The target is a co-chaperone DjlA N-terminal domain-containing protein from Myxococcota, possibly a single domain of it.

Target sequence: MDTRTAKCLLLTKVLVADGIMTENERGFLDGAMNRMGLSPDERRRVLNLDGWDDAEQALVGLSNEEKQELVGQLVDAASSDGRLSPLEAQMVKRISAALGVQS

Starting minibinder: NSPRARYSPRTRRKIVILEIAIIIAESLIRDLRRFIAAGGGSPAERRNAEFLLGFTEWILRMLRRRLRRLQ

Modelled complex:
């Protein structure tokens, strides 16, 4: 599975975390996962994820390199001029701590 | 700190998870848009990138909706 598809799948797992999908959302996600090459069993398993624990584990399960890249992307997105506001800096710190990334 | 900074630990956890996912989605959208705009790749790779872009844009809208409900 290529990196872009894997990211889309990760995002799908977060989206289903509140447990209950509308029928339209479920159908759309199933079709998209089918197009991404997931088997019927794989799609069923993702659509049956139910809870924020599963979503968190998917994010925490990223490699250290992926987590560091993500924190860098967050900093770049938040600091369009290369500086972080106090609120943006607090958000970066909060997210880094949740991922287990040290500064 | 915002008036919403007093959320429960469970709600704060959900907010953080959604914020991370939104960052990932926004980064992926930028990457896909750059790839498509550059005109590179095979026709199949371009079609796949266009599919993933539309899917990720939809996911981003849904993630933002969920975040608003918590705040």
């Amino acid at each position: 599975m290529d990196t872009r598809t894997a990211k889309c799948l990760l995002l799908t797992k977060v989206l289903v975390a509140d447990g209950i999908m509308t029928e339209n959302e479920r159908g759309f996600l199933d079709g998209a996962m089918n197009r991404m090459g997931l088997s019927p069993d794989e799609r069923r398993r993702v659509l049956n994820l139910d809870g924020w624990d599963d979503a968190e584990q998917a994010l925490v399960g990223l490699s250290n390199e992926e987590k560091q890249e993500l924190v860098g992307q967050l900093v770049d997105a938040a600091s369009s001029d290369g500086r972080l506001s106090p609120l943006e800096a607090q958000m970066v710190k909060r997210i880094s701590a949740a991922l287990g990334v040290q500064s | 700190n915002s008036p919403r900074a007093r959320y429960s630990p469970r709600t704060r956890r959900k907010i953080v998870i959604l914020e991370i996912a939104i960052i990932i989605a926004e980064s992926l959208i930028r990457d896909l848009r750059r790839f498509i705009a550059a005109g590179g790749g095979s026709p199949a790779e371009r079609r796949n990138a266009e599919f993933l872009l539309g899917f990720t844009e939809w996911i981003l809208r849904m993630l933002r909706r969920r975040l608003r409900r918590l705040q």

Every structure and effect on binding described here is computed rather than measured.

The first candidate carries p.Val16Thr and p.Ser27Ala in the binder's first helix. Val16 grazes the target's Arg94, Ile95 and Ala98, while Ser27 hydrogen-bonds to target Gln73. The modelled interaction gets stronger, and this candidate becomes the incumbent, the design to beat. Thr16 hydrogen-bonds to Arg94, and Ala27 rests against Gln73. Threonine adds a hydroxyl at nearly valine's size, which may suit this polar neighbour, though either mutation could be responsible.

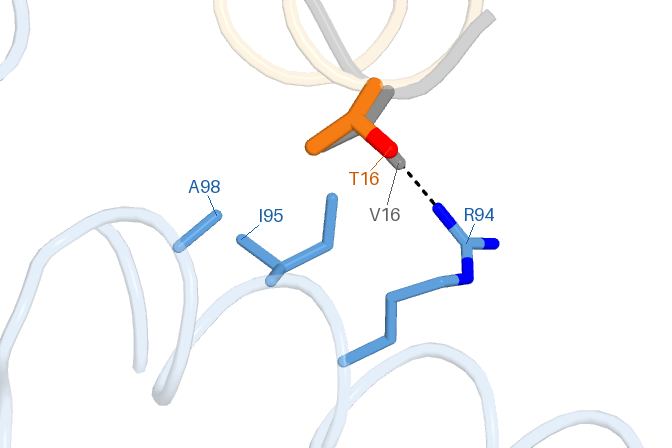
The p.Val16Thr site with target Arg94, Ile95 and Ala98; in close-ups, old side chains are gray, new ones orange and target residues blue. Dashes in these pictures mark polar contacts in a single prediction; a bond that most other predictions lack is treated as absent in the text.

Next come p.Ile23Val in the first helix and p.Arg66Lys in the second. Ile23 touches target Leu74; Arg66 meets the target's Leu15, Asp18, Glu25 and Ile20 backbone. This is a better predicted binder and the new incumbent. Val23 contacts both Leu70 and Leu74 of the target. Lys66 gives up the Glu25 salt bridge but keeps the other partners and packs against Asp18. The slimmer side chains may simply sit more comfortably.

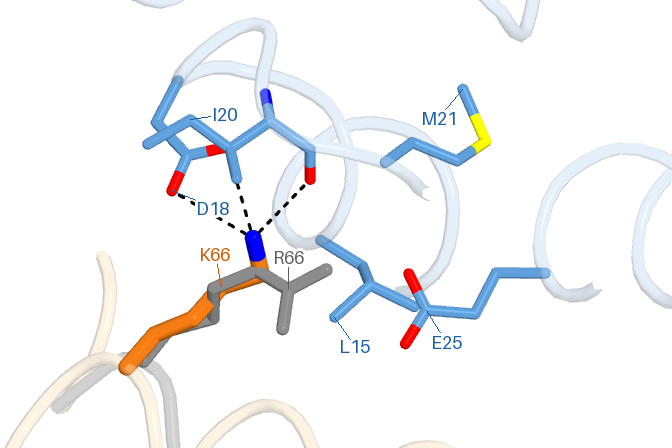
The p.Arg66Lys site with target Leu15, Asp18, Ile20 and Glu25.

A candidate combines p.Phe55Leu with the reversal p.Lys66Arg. Phe55, in the second helix, lies among the target's Cys8, Phe28, Leu29, Ala32 and Met36, and Lys66 holds the contacts just described. The modelled interface deteriorates, so the incumbent stays. Leu55 misses Leu29 and Met36, while Arg66 keeps Asp18 but loses Leu15 and the backbone hydrogen bond. Leucine probably underfills a hollow suited to an aromatic ring, although the reversal may share the blame.

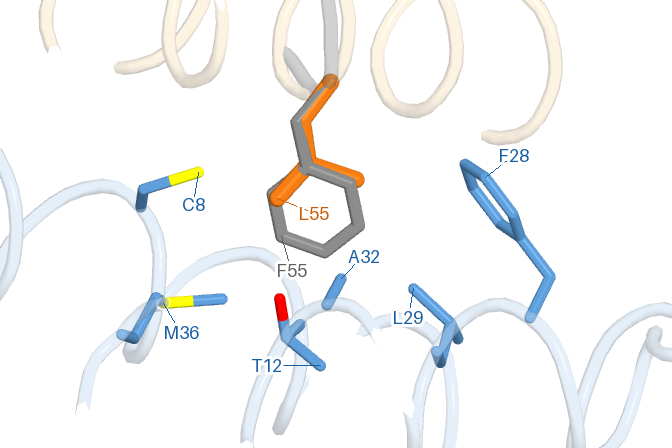
The p.Phe55Leu site with target Cys8, Phe28, Leu29, Ala32 and Met36.

Both p.Arg13Leu and p.Leu32Phe alter the first helix. Arg13 lies against target Trp52 and forms salt bridges with Asp53 and Glu56; Leu32 brushes target Arg4. The result is a far poorer predicted binder. The binder shifts, bringing Leu13 to the target's Leu84, Glu88 and Val92, and Phe32 onto its Arg4 and Cys8. Binder Lys14 and Ile17 leave Trp52, suggesting that the lost charge pairs help anchor this end.

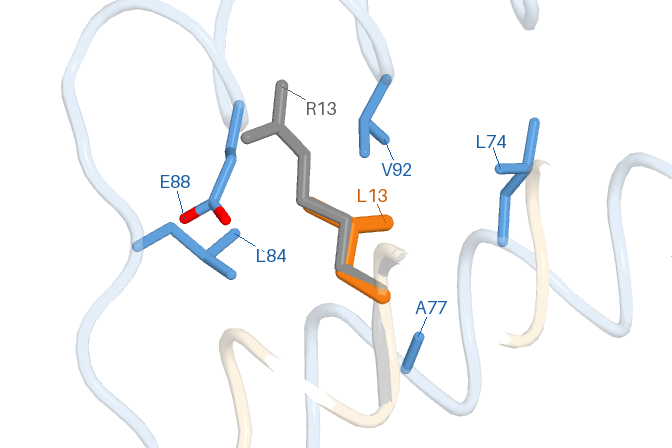
The p.Arg13Leu site with target Leu84, Glu88 and Val92, the old binder overlaid on the new pose.

The mutations p.Ile24Pro and p.Leu63Glu affect one helix each. Ile24 contacts the target's Leu11 and Leu70, and Leu63 its Val14 and Leu15. The modelled interaction gets much weaker, and no reliable placement emerges. Proline tends to break helices and glutamate is costly to bury against hydrophobic residues, so either could be disruptive.

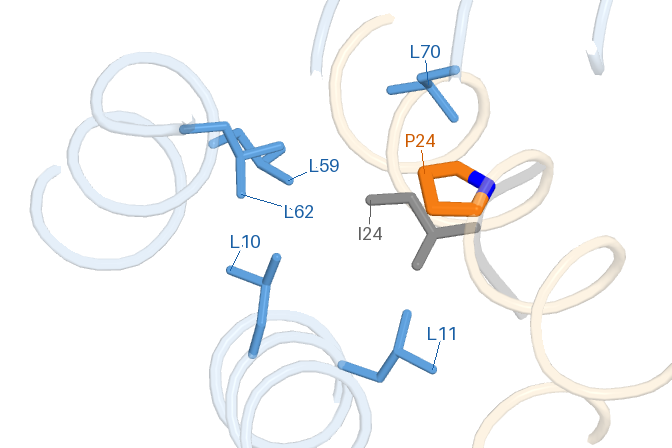
The p.Ile24Pro site with target Leu11 and Leu70, the variant overlaid on the earlier pose.

Another candidate pairs p.Ala25Trp with p.Phe51Gln. Ala25 in the first helix faces target Leu11, and Phe51 in the second covers the target's Ala32, Arg35 and Met36. The modelled interface deteriorates sharply, leaving the binder's position uncertain. Tryptophan plausibly overcrowds a space that fits alanine, while glutamine removes a broad hydrophobic surface.

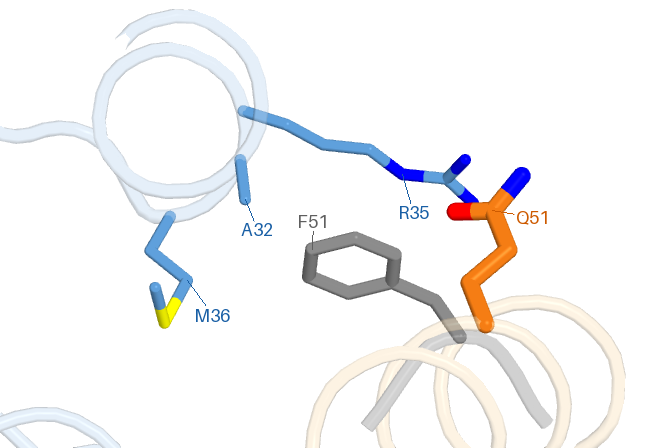
The p.Phe51Gln site with target Ala32, Arg35 and Met36, the variant overlaid on the earlier pose.

Then p.Arg4Gln, p.Ile20Phe and p.Asp31Trp arrive together. The binder's Arg4, in its opening loop, has no lasting partner. Its Ile20 nestles among target Leu59, Ile95 and Leu99, and Asp31 pairs with the target's own Arg4. This makes a much poorer predicted binder. Gln4 stays unengaged, Phe20 keeps only Leu59, and Trp31 touches the arginine without a salt bridge. Binder Val23 also loses both leucines, as if the rigid ring at position 20 props the helix away.

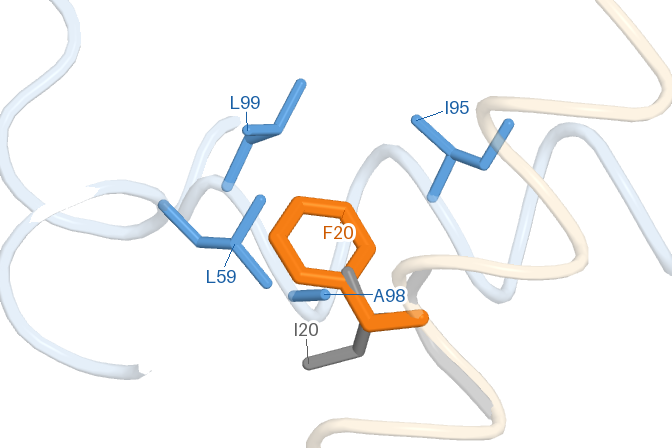
The p.Ile20Phe site with target Leu59, Ile95 and Leu99, the old binder overlaid on the new pose.

With p.Leu18Lys and p.Lys66Asp, the residues replaced are the first helix's Leu18, which leans on target Trp52, and Lys66, the partner of target Asp18. The modelled interaction becomes far weaker. Lys18 takes up a salt bridge with Asp18, but Asp66 puts a like charge beside that residue, and binder Ile17 loses Trp52. Repulsion and lost packing probably outweigh the new pair.

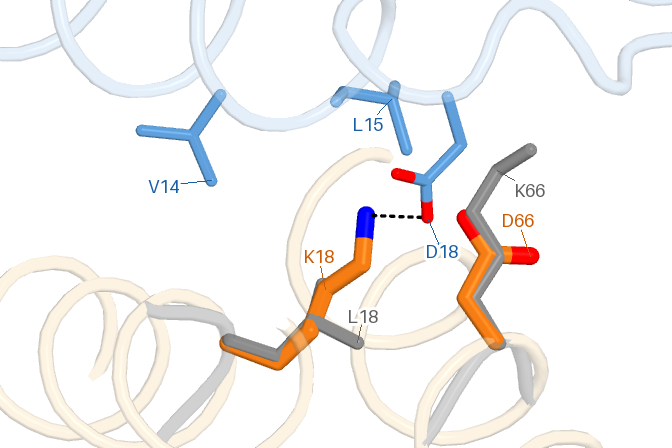
The p.Lys66Asp and p.Leu18Lys sites with target Val14, Leu15 and Asp18, the old binder overlaid on the new pose.

A further candidate brings p.Arg13Trp, p.Lys14Gln and p.Ile20Asp to the first helix. Arg13 and Lys14 contact target Trp52, Arg13 also pairs with Asp53 and Glu56, and Ile20 fills the target's Leu59, Ile95 and Leu99 patch. The modelled interface deteriorates severely, with no dependable arrangement predicted. Removing positive charges near acids while placing a carboxylate among hydrophobic residues likely undermines both sites.

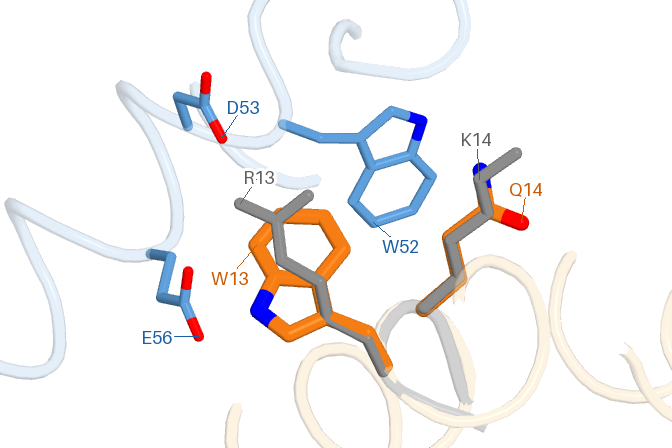
The p.Arg13Trp and p.Lys14Gln sites with target Trp52, Asp53 and Glu56, the variant overlaid on the earlier pose.

In p.Arg4Glu and p.Phe35Trp, the binder exchanges its unpartnered loop arginine and a first-helix ring that rests on target Arg4. The modelled interaction is essentially unchanged, and the incumbent remains. Glu4 only skims the target's Gln90 and Arg94, while Trp35 keeps the old contact. Either aromatic ring seems adequate there.

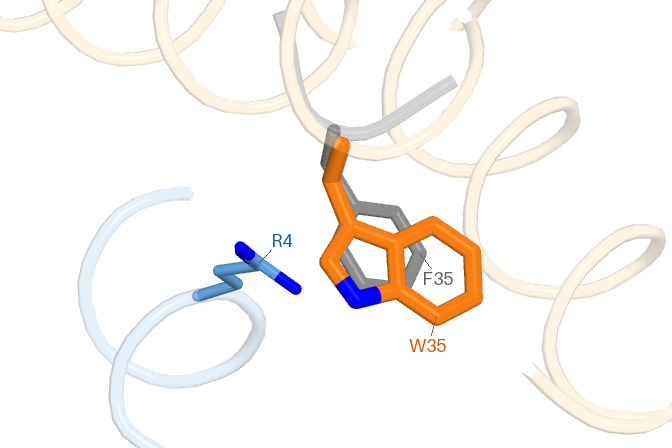
The p.Phe35Trp site with target Arg4.

The second helix receives p.Phe51Leu and p.Lys66Leu. Phe51 spans the target's Ala32, Arg35 and Met36, while Lys66 engages its Leu15, Asp18 and Ile20 backbone. A far poorer predicted binder results. Leu51 scarcely reaches Arg35, and Leu66 scarcely reaches Leu15. Hydrophobicity alone apparently cannot replace the ring's breadth or lysine's length and charge.

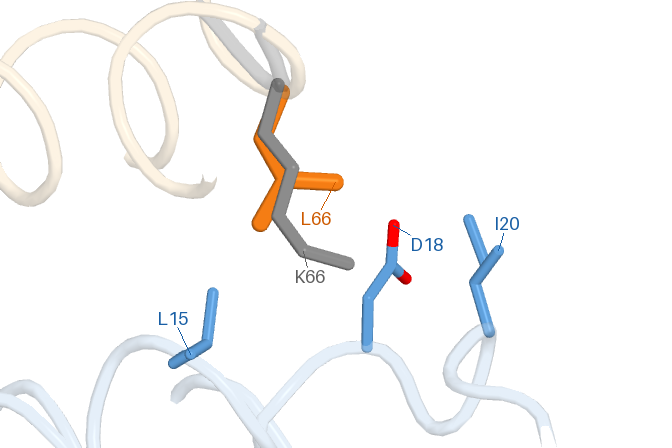
The p.Lys66Leu site with target Leu15, Asp18 and Ile20.

Next are p.Ile17Val and p.Leu52Arg. Ile17, in the first helix, touches the target's Val14, Trp52, Glu56 and Leu59; Leu52, in the second, touches its Arg4, Cys8 and Met36. The modelled interaction weakens greatly. Val17 retains its partners, whereas Arg52 trades its packing for a hydrogen bond to target Thr5. That makes arginine the likelier culprit, though the two mutations are not tested apart.

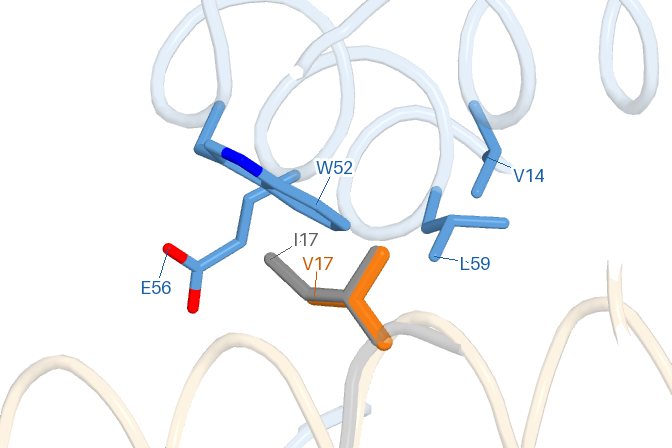
The p.Ile17Val site with target Val14, Trp52, Glu56 and Leu59.

One candidate joins p.Arg4Phe, p.Ala5Glu and p.Asn48Glu. The binder's loop residues Arg4 and Ala5 make no persistent contact, and Asn48 in the second helix just brushes target Asp2. The modelled interface improves, and this becomes the incumbent. Phe4 lies against target Arg94, Glu48 forms a salt bridge with target Arg35, and Glu5 remains free. The gain plausibly comes from engaging these arginines, by ring packing and opposite charge, without disturbing the core.

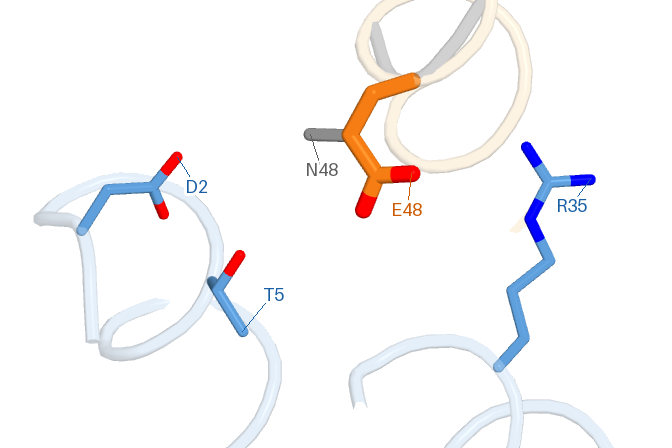
The p.Asn48Glu site with target Asp2, Thr5 and Arg35.

The pair p.Leu18Asn and p.Leu28Ile changes first-helix leucines: Leu18 against target Trp52, and Leu28 against the target's Arg4 and Lys7. Compared with the incumbent, this is a much poorer predicted binder. Asn18 hardly touches Trp52, Ile28 exchanges Arg4 for target Cys8, and binder Ala25, Ala27 and Phe35 lose their contacts. A short polar residue probably covers the tryptophan badly, and isoleucine's branching may unsettle neighbouring packing.

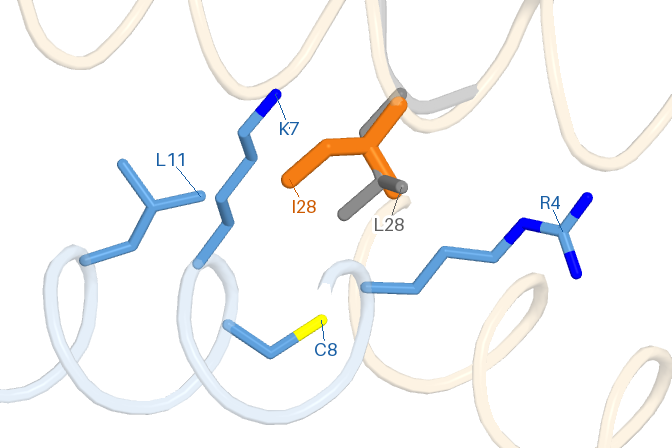
The p.Leu28Ile site with target Arg4, Lys7 and Cys8.

The following candidate has p.Thr16Gly and p.Arg65Trp. In the incumbent, Thr16 only grazes the target's Arg94 and Ala98, and Arg65 in the second helix pairs with target Glu25. The modelled interaction gets weaker. Neither replacement holds a contact, and binder Met62 also loses Glu25. The missing salt bridge and glycine's low helix propensity are both plausible causes.

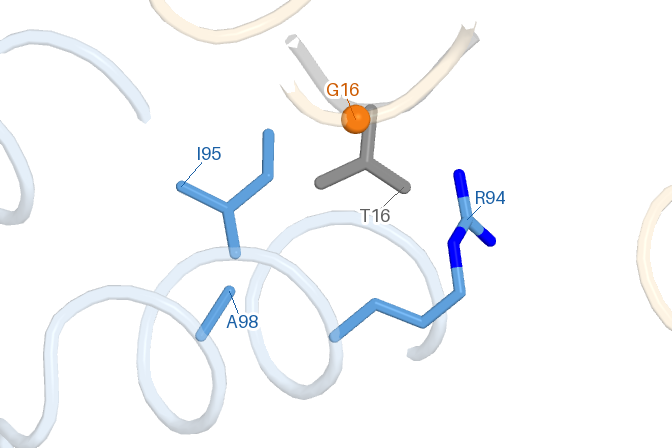
The p.Thr16Gly site with target Arg94, Ile95 and Ala98.

Both p.Gly54Pro and p.Met62Lys fall in the second helix, where Gly54 has no regular partner and Met62 touches the target's Leu15 and Glu25. The modelled interface holds about level, so neither is adopted. Lys62 preserves the packing and forms a salt bridge with Glu25, but binder Arg65 loses its own, suggesting an even exchange. Pro54 stays clear of the target; the contacts do not explain why a proline is tolerated within this helix.

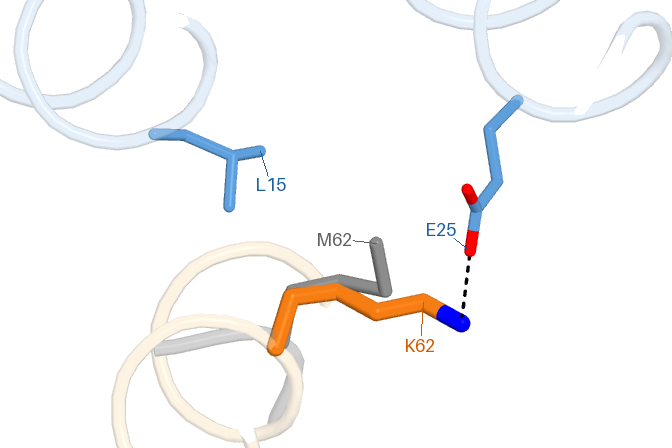
The p.Met62Lys site with target Leu15 and Glu25.

Back in the first helix are p.Glu19Asp and p.Arg30Ile. Glu19 touches target Met91 and pairs with Arg94, while Arg30 skims the target's Gln73 and Ala77. The candidate is neither a better nor a poorer predicted binder, and the incumbent stands. Asp19 keeps both interactions, binder Thr16 regains its hydrogen bond to Arg94, and Ile30 makes no stable contact. The shorter acid evidently still reaches.

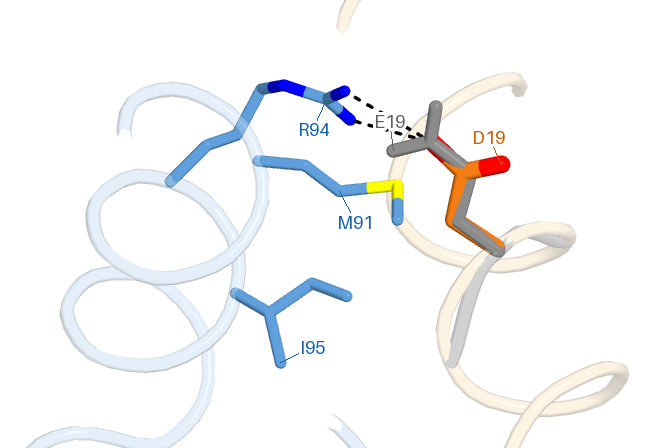
The p.Glu19Asp site with target Met91, Arg94 and Ile95.

The best design overall carries p.Arg4Phe, p.Ala5Glu, p.Val16Thr, p.Ile23Val, p.Ser27Ala, p.Asn48Glu and p.Arg66Lys. It is a far better predicted binder than the starting design, with a confidently modelled interface.

Final sequence: NSPFERYSPRTRRKITILEIAIVIAEALIRDLRRFIAAGGGSPAERREAEFLLGFTEWILRMLRRKLRRLQ

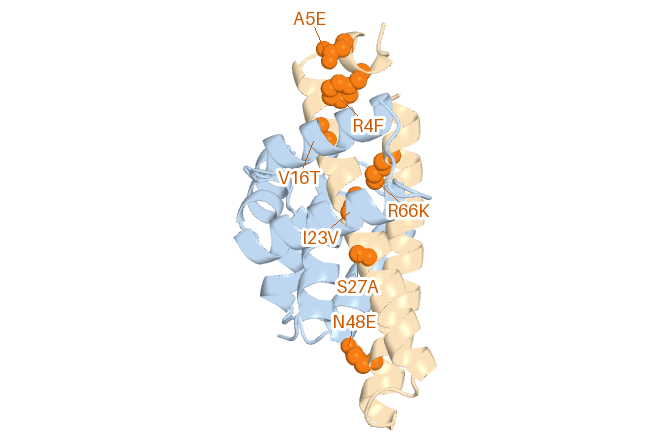
The final complex, with the target pale blue, the binder pale orange and side chains that differ from the start as orange spheres.

For this target, the predictions favor two helices with a closely fitted hydrophobic face, though mutations tested in groups leave individual roles inferred. On the binder's first helix, that means aliphatic Ile17, Leu18, Ile20, Val23, Ile24 and Leu28, with small Ala25 against target Leu11. On the second, it means aromatic Phe51 and Phe55 over the target surface from Phe28 to Met36, supported by Leu52, Leu63 and the unmutated Trp58.

Around this core, the predictions favor complementary charges: binder Arg13 for target Asp53 and Glu56, Lys66 for Asp18, and a basic residue at 62 or 65 for Glu25. Acids at binder positions 19, 31 and 48 meet the target's Arg94, Arg4 and Arg35 respectively, and rings at 4 and 35 lie against arginines. The changes to avoid are charges or proline in the hydrophobic contact face, bulk at positions 20 and 25, smaller replacements for Phe51 and Phe55, and loss of positive charge at 13 or 66.